# Replacements in a minibinder against RnfH

The target was protein RnfH from Sodalis glossinidius.

Target sequence: MPDIRVEVVYALPERQYLRQLVLEEGSTLEQAIHASGLLALRQDIDLSVNKVGIFSRPAKLEDTLSDGDRVEIYRPLLIDPKELRRQRADRTRK

Starting minibinder: SSAFTKSLADQVRLSESDMELFLSEFKKYYKKVKDDLSDFEALEIFAVKFLTEGLPNPLSDDEIDAKVNTLLFNRIDIIEYVESQ

Co-folded model of the target and the binder:
Amino acid sequence: MPDIRVEVVYALPERQYLRQLVLEEGSTLEQAIHASGLLALRQDIDLSVNKVGIFSRPAKLEDTLSDGDRVEIYRPLLIDPKELRRQRADRTRK
Amino acid sequence: SSAFTKSLADQVRLSESDMELFLSEFKKYYKKVKDDLSDFEALEIFAVKFLTEGLPNPLSDDEIDAKVNTLLFNRIDIIEYVESQ
């Protein structure tokens, strides 16, 4: 009956959420996010839309967790990397 | 490099040298904008630009999203670090 200790994090401009959990070995990202209670607390989180990861590595909801993992729910960025690249390309001829 | 820089580099999945460059250049940027932007805005804007334009090997949009969000989670510690330098 080994347990794992994981964190679930979600960062907003006004507030950061961190939930520390003890889960069974073999638990998935999705299971950790549900167990964290963040989905009930934050209606802006939608797992069909928000990307997720572990320590800055994009991950899938069905991926299994290891002891010490930090599950990250990613907020859509204010600055779009695609738009930034487009703006730089437009200025190349100046 | 500091223990903070090494820990942050591991979390963000950047080399220590790229993380040192990030922090050094962010410190300069932050000094210029801190009266006009919130800490969250300043860090996000700089991080997106640095990760999009400032690295030798390009990152995918998904990789940039993940790394910026990790930097934002560490926002308070990052600001404390660059202000102490």
């Amino acid at each position: 009956m080994p347990d794992i200790r994981v964190e679930v994090v979600y960062a907003l401009p006004e507030r950061q959420y961190l939930r520390q959990l003890v889960l069974e070995e073999g638990s998935t990202l999705e299971q950790a996010i549900h167990a964290s209670g963040l989905l009930a607390l934050r209606q802006d989180i939608d797992l069909s839309v928000n990307k997720v990861g572990i320590f800055s590595r994009p991950a899938k909801l069905e991926d299994t967790l290891s002891d010490g993992d930090r599950v990250e729910i990613y907020r859509p960025l204010l600055i779009d990397p695609k738009e930034l690249r487009r703006q730089r390309a437009d200025r190349t001829r100046k | 490099s500091s223990a903070f820089t090494k820990s942050l580099a591991d979390q963000v999945r950047l080399s220590e040298s790229d993380m040192e460059l990030f922090l050094s250049e962010f410190k300069k940027y932050y000094k210029k904008v801190k009266d006009d932007l919130s800490d969250f805005e300043a860090l996000e804007i700089f991080a997106v630009k640095f990760l999009t334009e400032g690295l030798p090997n390009p990152l995918s949009d998904d990789e940039i999203d993940a790394k910026v969000n990790t930097l934002l989670f560490n926002r308070i510690d990052i600001i404390e670090y660059v202000e102490s330098q």

Every structure and change in binding described here was predicted computationally, not observed in an experiment.

## E53N

In the binder's third helix, E53 formed a salt bridge with target R88. The E53N mutant was about level by the score, so the starting design remained the template. Asparagine still rested against R88, suggesting that the charge pairing added little.

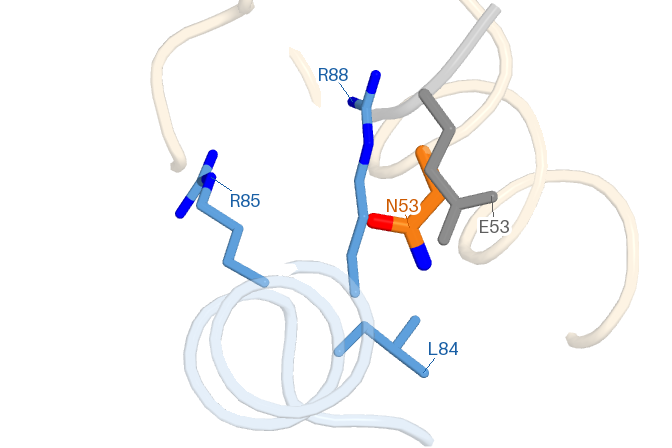
E53N near target L84, R85 and R88, with the old side chain gray, the new one orange and target residues blue. The close-ups each come from a single predicted structure, whose polar contacts are dashed; the text follows the consensus of the predictions, so the two can differ.

## D65Q

Binder D65, in the fourth helix, lay against target L77. Glutamine proved superior by the score and entered the template. It kept that contact, reached target Y74 and hydrogen-bonded to the backbone of target R75. Its longer, neutral side chain probably suited this exposed backbone better.

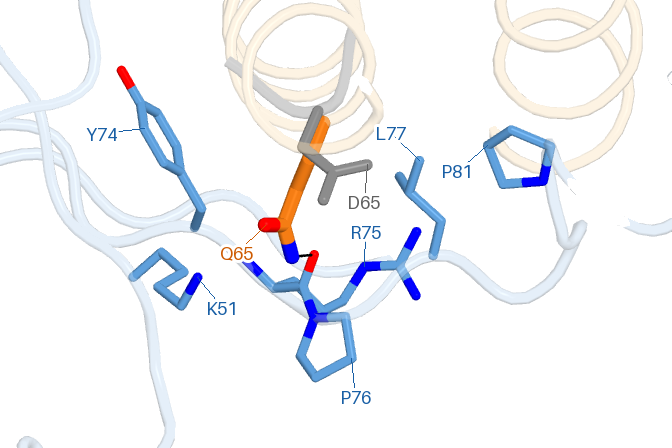
D65Q among target K51, Y74, R75 and L77.

## E44L

Binder E44 made a salt bridge with target R75, touched target L77 and L78, and hydrogen-bonded to the L78 backbone. By the score, E44L was far inferior. The mutant could not be placed reliably on the target, plausibly because leucine can make neither polar interaction.

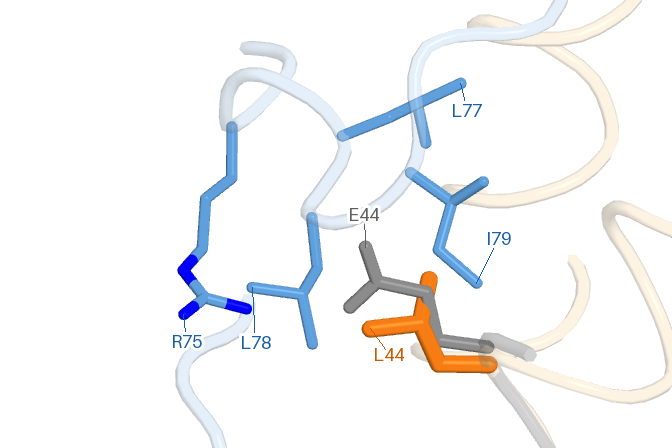
E44L beside target R75, L77, L78 and I79.

## F40Y/K67N/V68T

Binder F40 nestled against target L12, P13 and R75, binder K67 grazed target S56, and binder V68 met target L77. The triple mutant came out inferior by the score. Those contacts survived and the tyrosine added a hydrogen bond to target R75, but binder E44 lost its salt bridge to that arginine. This may have been a poor trade, though no replacement was tested alone.

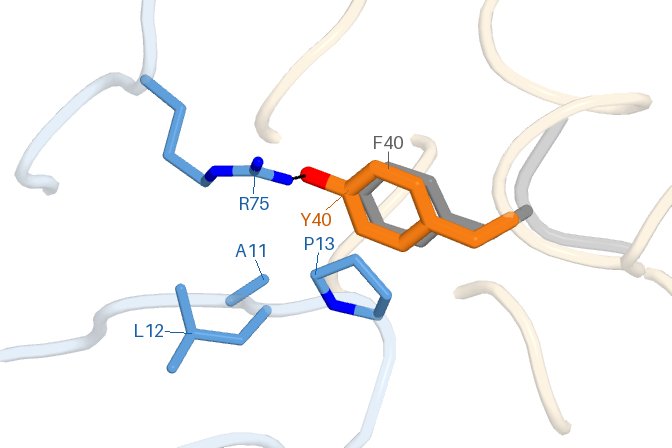
F40Y with target A11, L12, P13 and R75.

## V68I/F73T

While binder V68 touched target L77, the binder's F73 ring covered target V9, L18 and R70. Replacing both gave a design inferior by the score. Isoleucine still met L77, but threonine reached only V9, and binder L72 lost its backbone hydrogen bond to target Q16. Removing the ring was the likelier cost.

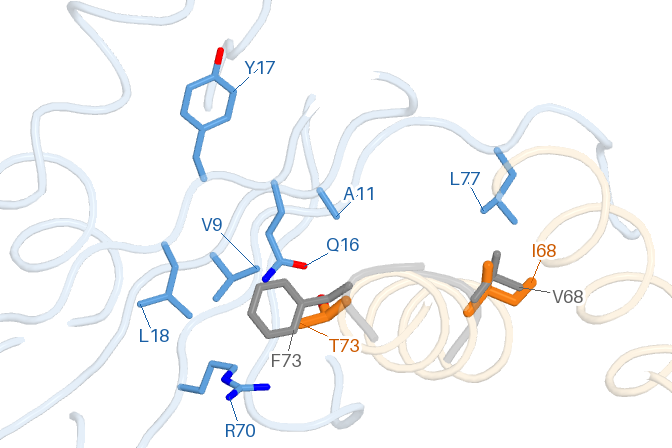
F73T and V68I near target V9, Q16, L18, R70 and L77.

## D36E/V48E

The binder's loop residue D36 had no lasting target contact, and its third-helix V48 leaned on target I79. This pair was superior by the score and was carried forward. The new E48 touched target L77, I79 and L84 and hydrogen-bonded to the backbone of target L78 and I79, while binder E44 gave up its bond to L78. A carboxylate suits exposed backbone NH groups, making V48E the probable contributor, although it was not isolated.

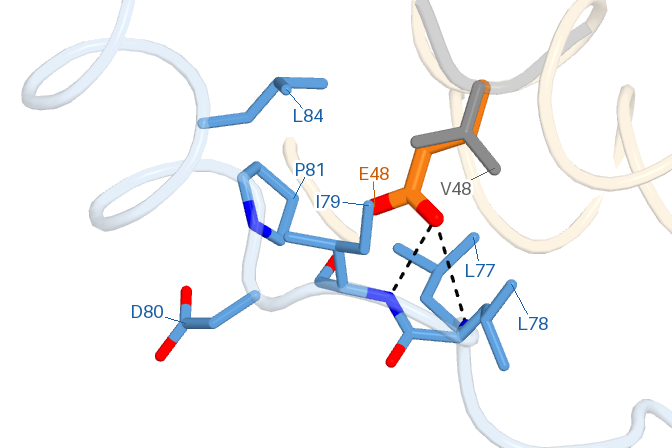
V48E alongside target L77, L78, I79 and L84.

## T5V/E53N/I76P

Neither T5 nor I76 of the binder consistently reached the target, whereas its E53 now paired with target R88 and R91. Superior by the score, the mutant became the template. N53 exchanged the salt bridges for a hydrogen bond to the backbone of target L84, and binder P76 met target Q16. Since E53N alone had been neutral, the gain may have depended on its companions or the changed template.

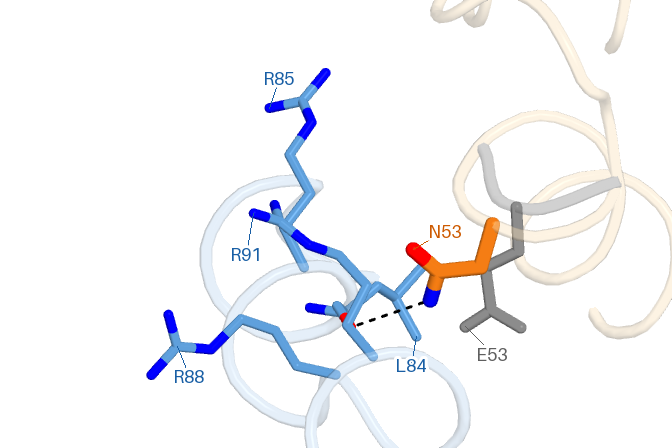
E53N facing target L84, R85, R88 and R91.

## Q65I/T70S

Binder Q65 touched target K51, Y74 and L77 and bonded to the target's R75 backbone, while binder T70 hydrogen-bonded to target S56. The score rated this mutant far inferior. Serine preserved the S56 bond, and isoleucine kept the packing but lost the backbone bond. Together with D65Q, this suggested that the glutamine's amide mattered.

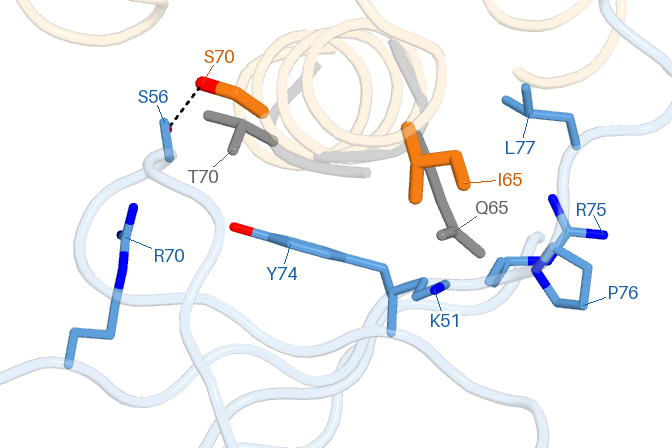
Q65I and T70S with target K51, S56, Y74, R75 and L77.

## K49L

In the binder's third helix, K49 lay across target I79 and L84. Leucine here was inferior by a wide margin in the score. It retained only L84, so lysine's reach may have helped, but the contacts did not fully explain so large a drop.

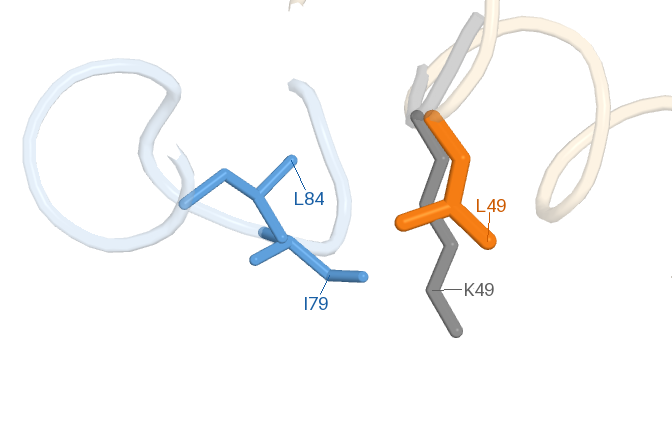
K49L next to target I79 and L84.

## A66L/N69Q

Binder A66 sat among target S56, P58 and Y74, and binder N69 touched Y74 while hydrogen-bonding to the target's R75 backbone. Enlarging both left the design far inferior by the score. No dependable model of the complex emerged. Leucine may have crowded a tight space, or glutamine may have misplaced the bond.

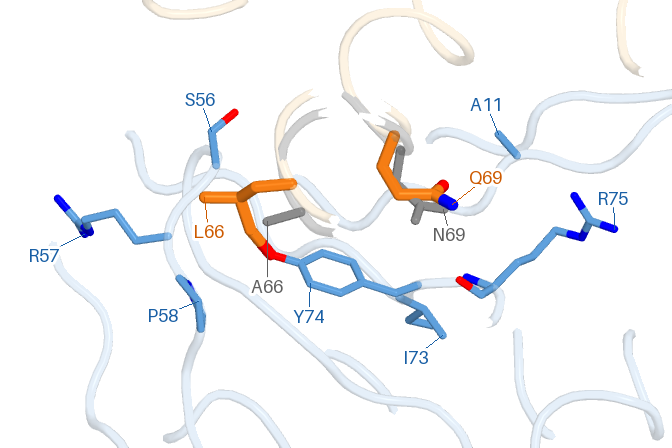
A66L and N69Q amid target S56, P58, Y74 and R75.

## E44S/D61T

Binder E44 and D61 formed salt bridges with target R75 and R85, respectively, and also touched target L78 and P81. Their joint replacement was inferior by the score. Serine only brushed L78, and threonine stayed against P81. Both salt bridges disappeared, a likely cause, though their separate shares were unknown.

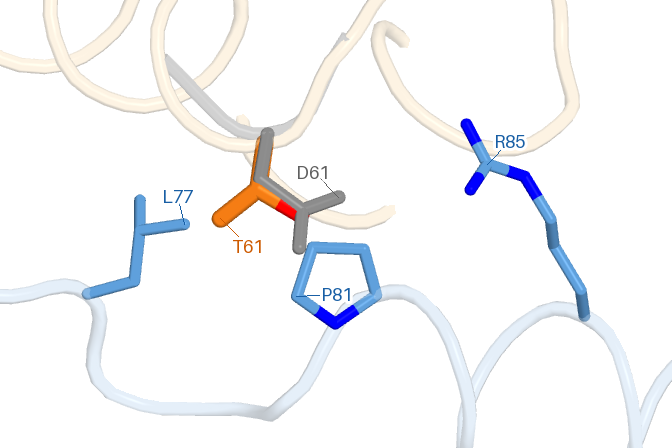
D61T near target L77, P81 and R85.

## V12S/F73S

Binder V12 scarcely reached target S56, while binder F73 rested on target V9, Q16 and R70. With serine at both positions, the mutant was inferior by the score. Position 12 remained marginal, but S73 merely skimmed the ring's former partners and lacked its backbone bond to Q16. This again pointed to a need for bulk at 73.

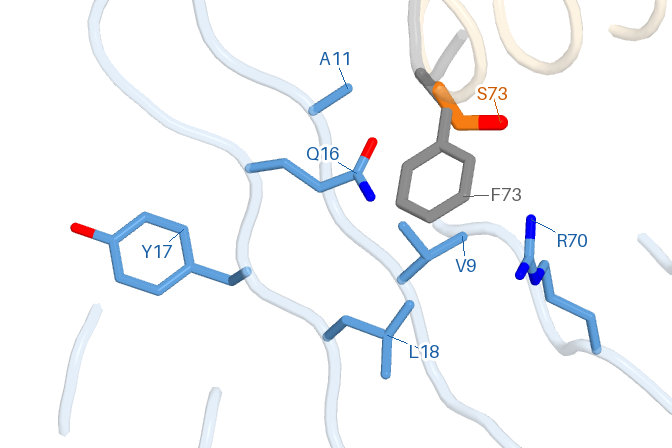
F73S over target V9, A11, Q16 and R70.

## Q11T

In the binder's first helix, Q11 hydrogen-bonded to target S56 through its backbone and to target R70 through its side chain. By the score, threonine was inferior. Only the S56 bond remained, presumably because the shorter side chain could not reach R70.

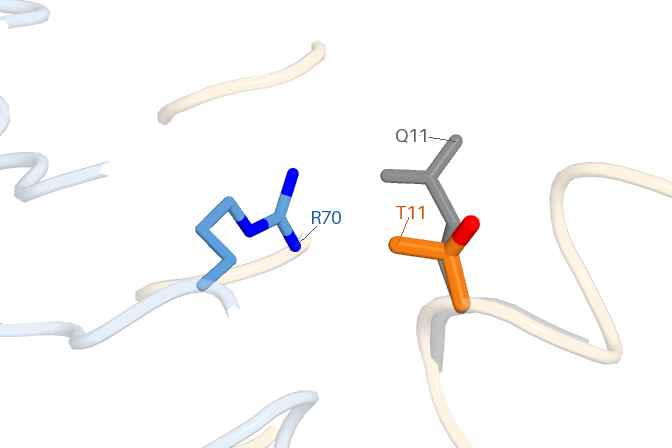
Q11T beside target R70.

## E44W/N69L/F73P

Binder E44 paired with target R75, binder N69 bonded to that arginine's backbone, and binder F73 covered target V9, Q16 and R70. This combination was far inferior by the score. Its position on the target was uncertain. Losing two polar anchors and putting proline into a helix in place of the ring could each have contributed.

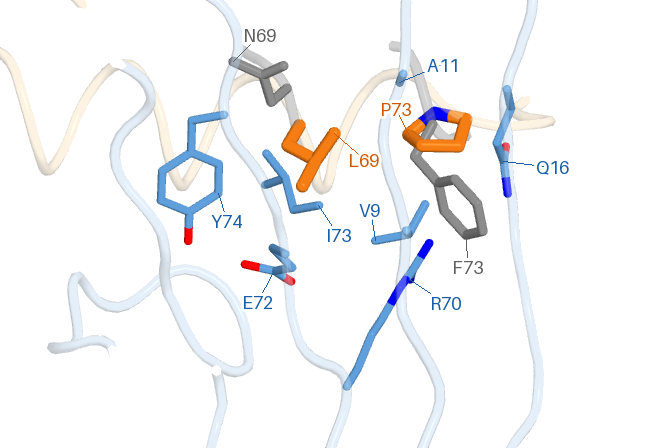
F73P and N69L near target V9, Q16, R70 and Y74.

## M19I/V82I

M19 and V82, in the binder's second and fourth helices, made no persistent contact with the target. The double mutant was superior by the score and took over as the template. Neither isoleucine engaged the target, although binder R13 now touched target F55 and the binder's N53 backbone bonded to target R88. An indirect effect on helix packing was possible, but the contacts left the cause unclear.

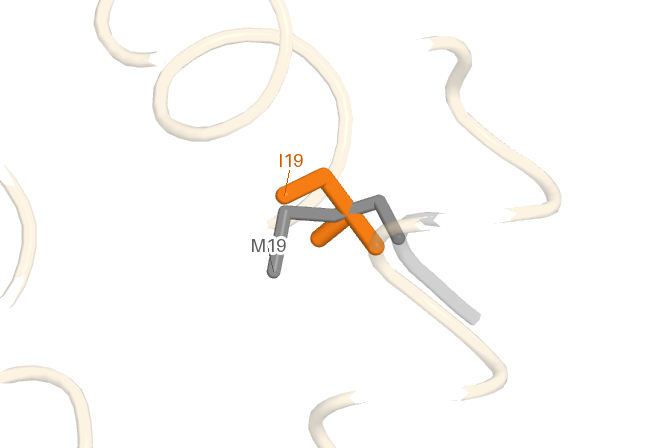
M19I, with no target residue close enough to draw.

## N53W/E63S/P76M

Binder N53 bonded to target L84 and R88, binder E63 touched target P58, and binder P76 only grazed target Q16. The mutant ended up far inferior by the score. Tryptophan kept both bonds, but serine hardly reached P58, and methionine remained peripheral. Binder E48 also lost its packing against target I79 and L84, so the bulky ring may have disturbed its neighbors, though its effect was not isolated.

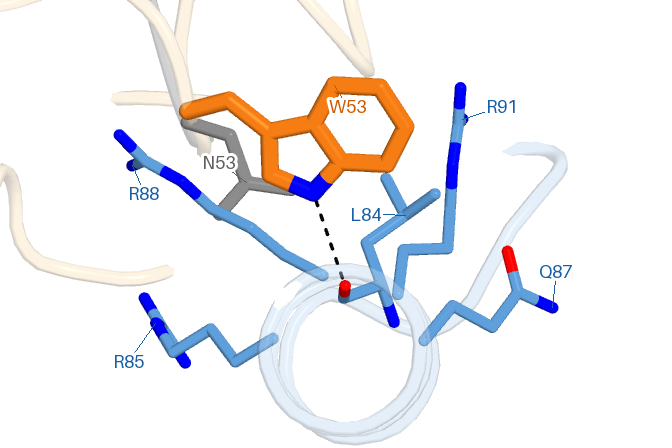
N53W among target L84, R85, R88 and R91.

## The final design

The best design was the template left by M19I/V82I. It carried T5V/M19I/D36E/V48E/E53N/D65Q/I76P/V82I and was far superior to the start by the score, with a confidently predicted interface.

Final sequence: SSAFVKSLADQVRLSESDIELFLSEFKKYYKKVKDELSDFEALEIFAEKFLTNGLPNPLSDDEIQAKVNTLLFNRPDIIEYIESQ

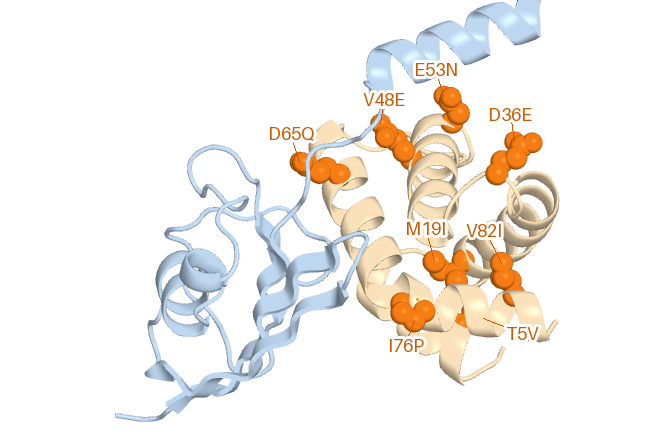
The final complex, with the target pale blue, the binder pale orange and side chains that differ from the start as orange spheres.

## What RnfH wants from a binder

The predictions favored polar side chains that reached the backbone of the target's Y74 to I79 loop: glutamine at binder position 65 for target R75, and probably glutamate at 48 for target L78 and I79. They also favored keeping binder E44 opposite target R75, binder Q11 within reach of target R70, and binder K49 over target L84.

Evidence from combined replacements, and so less certain, supported a large ring at binder position 73 over target V9, a small residue at 66, asparagine at 69 and an acid at 61 near target R85. Binder position 53 did not need a charge.

The changes to avoid were hydrophobic substitutes for the binder's polar anchors, leucine at 49, shorter side chains at 11 or 73, and possibly added bulk at 53 or 66. Even beside the target's leucines and isoleucine, the predictions favored side chains that could both pack and hydrogen-bond.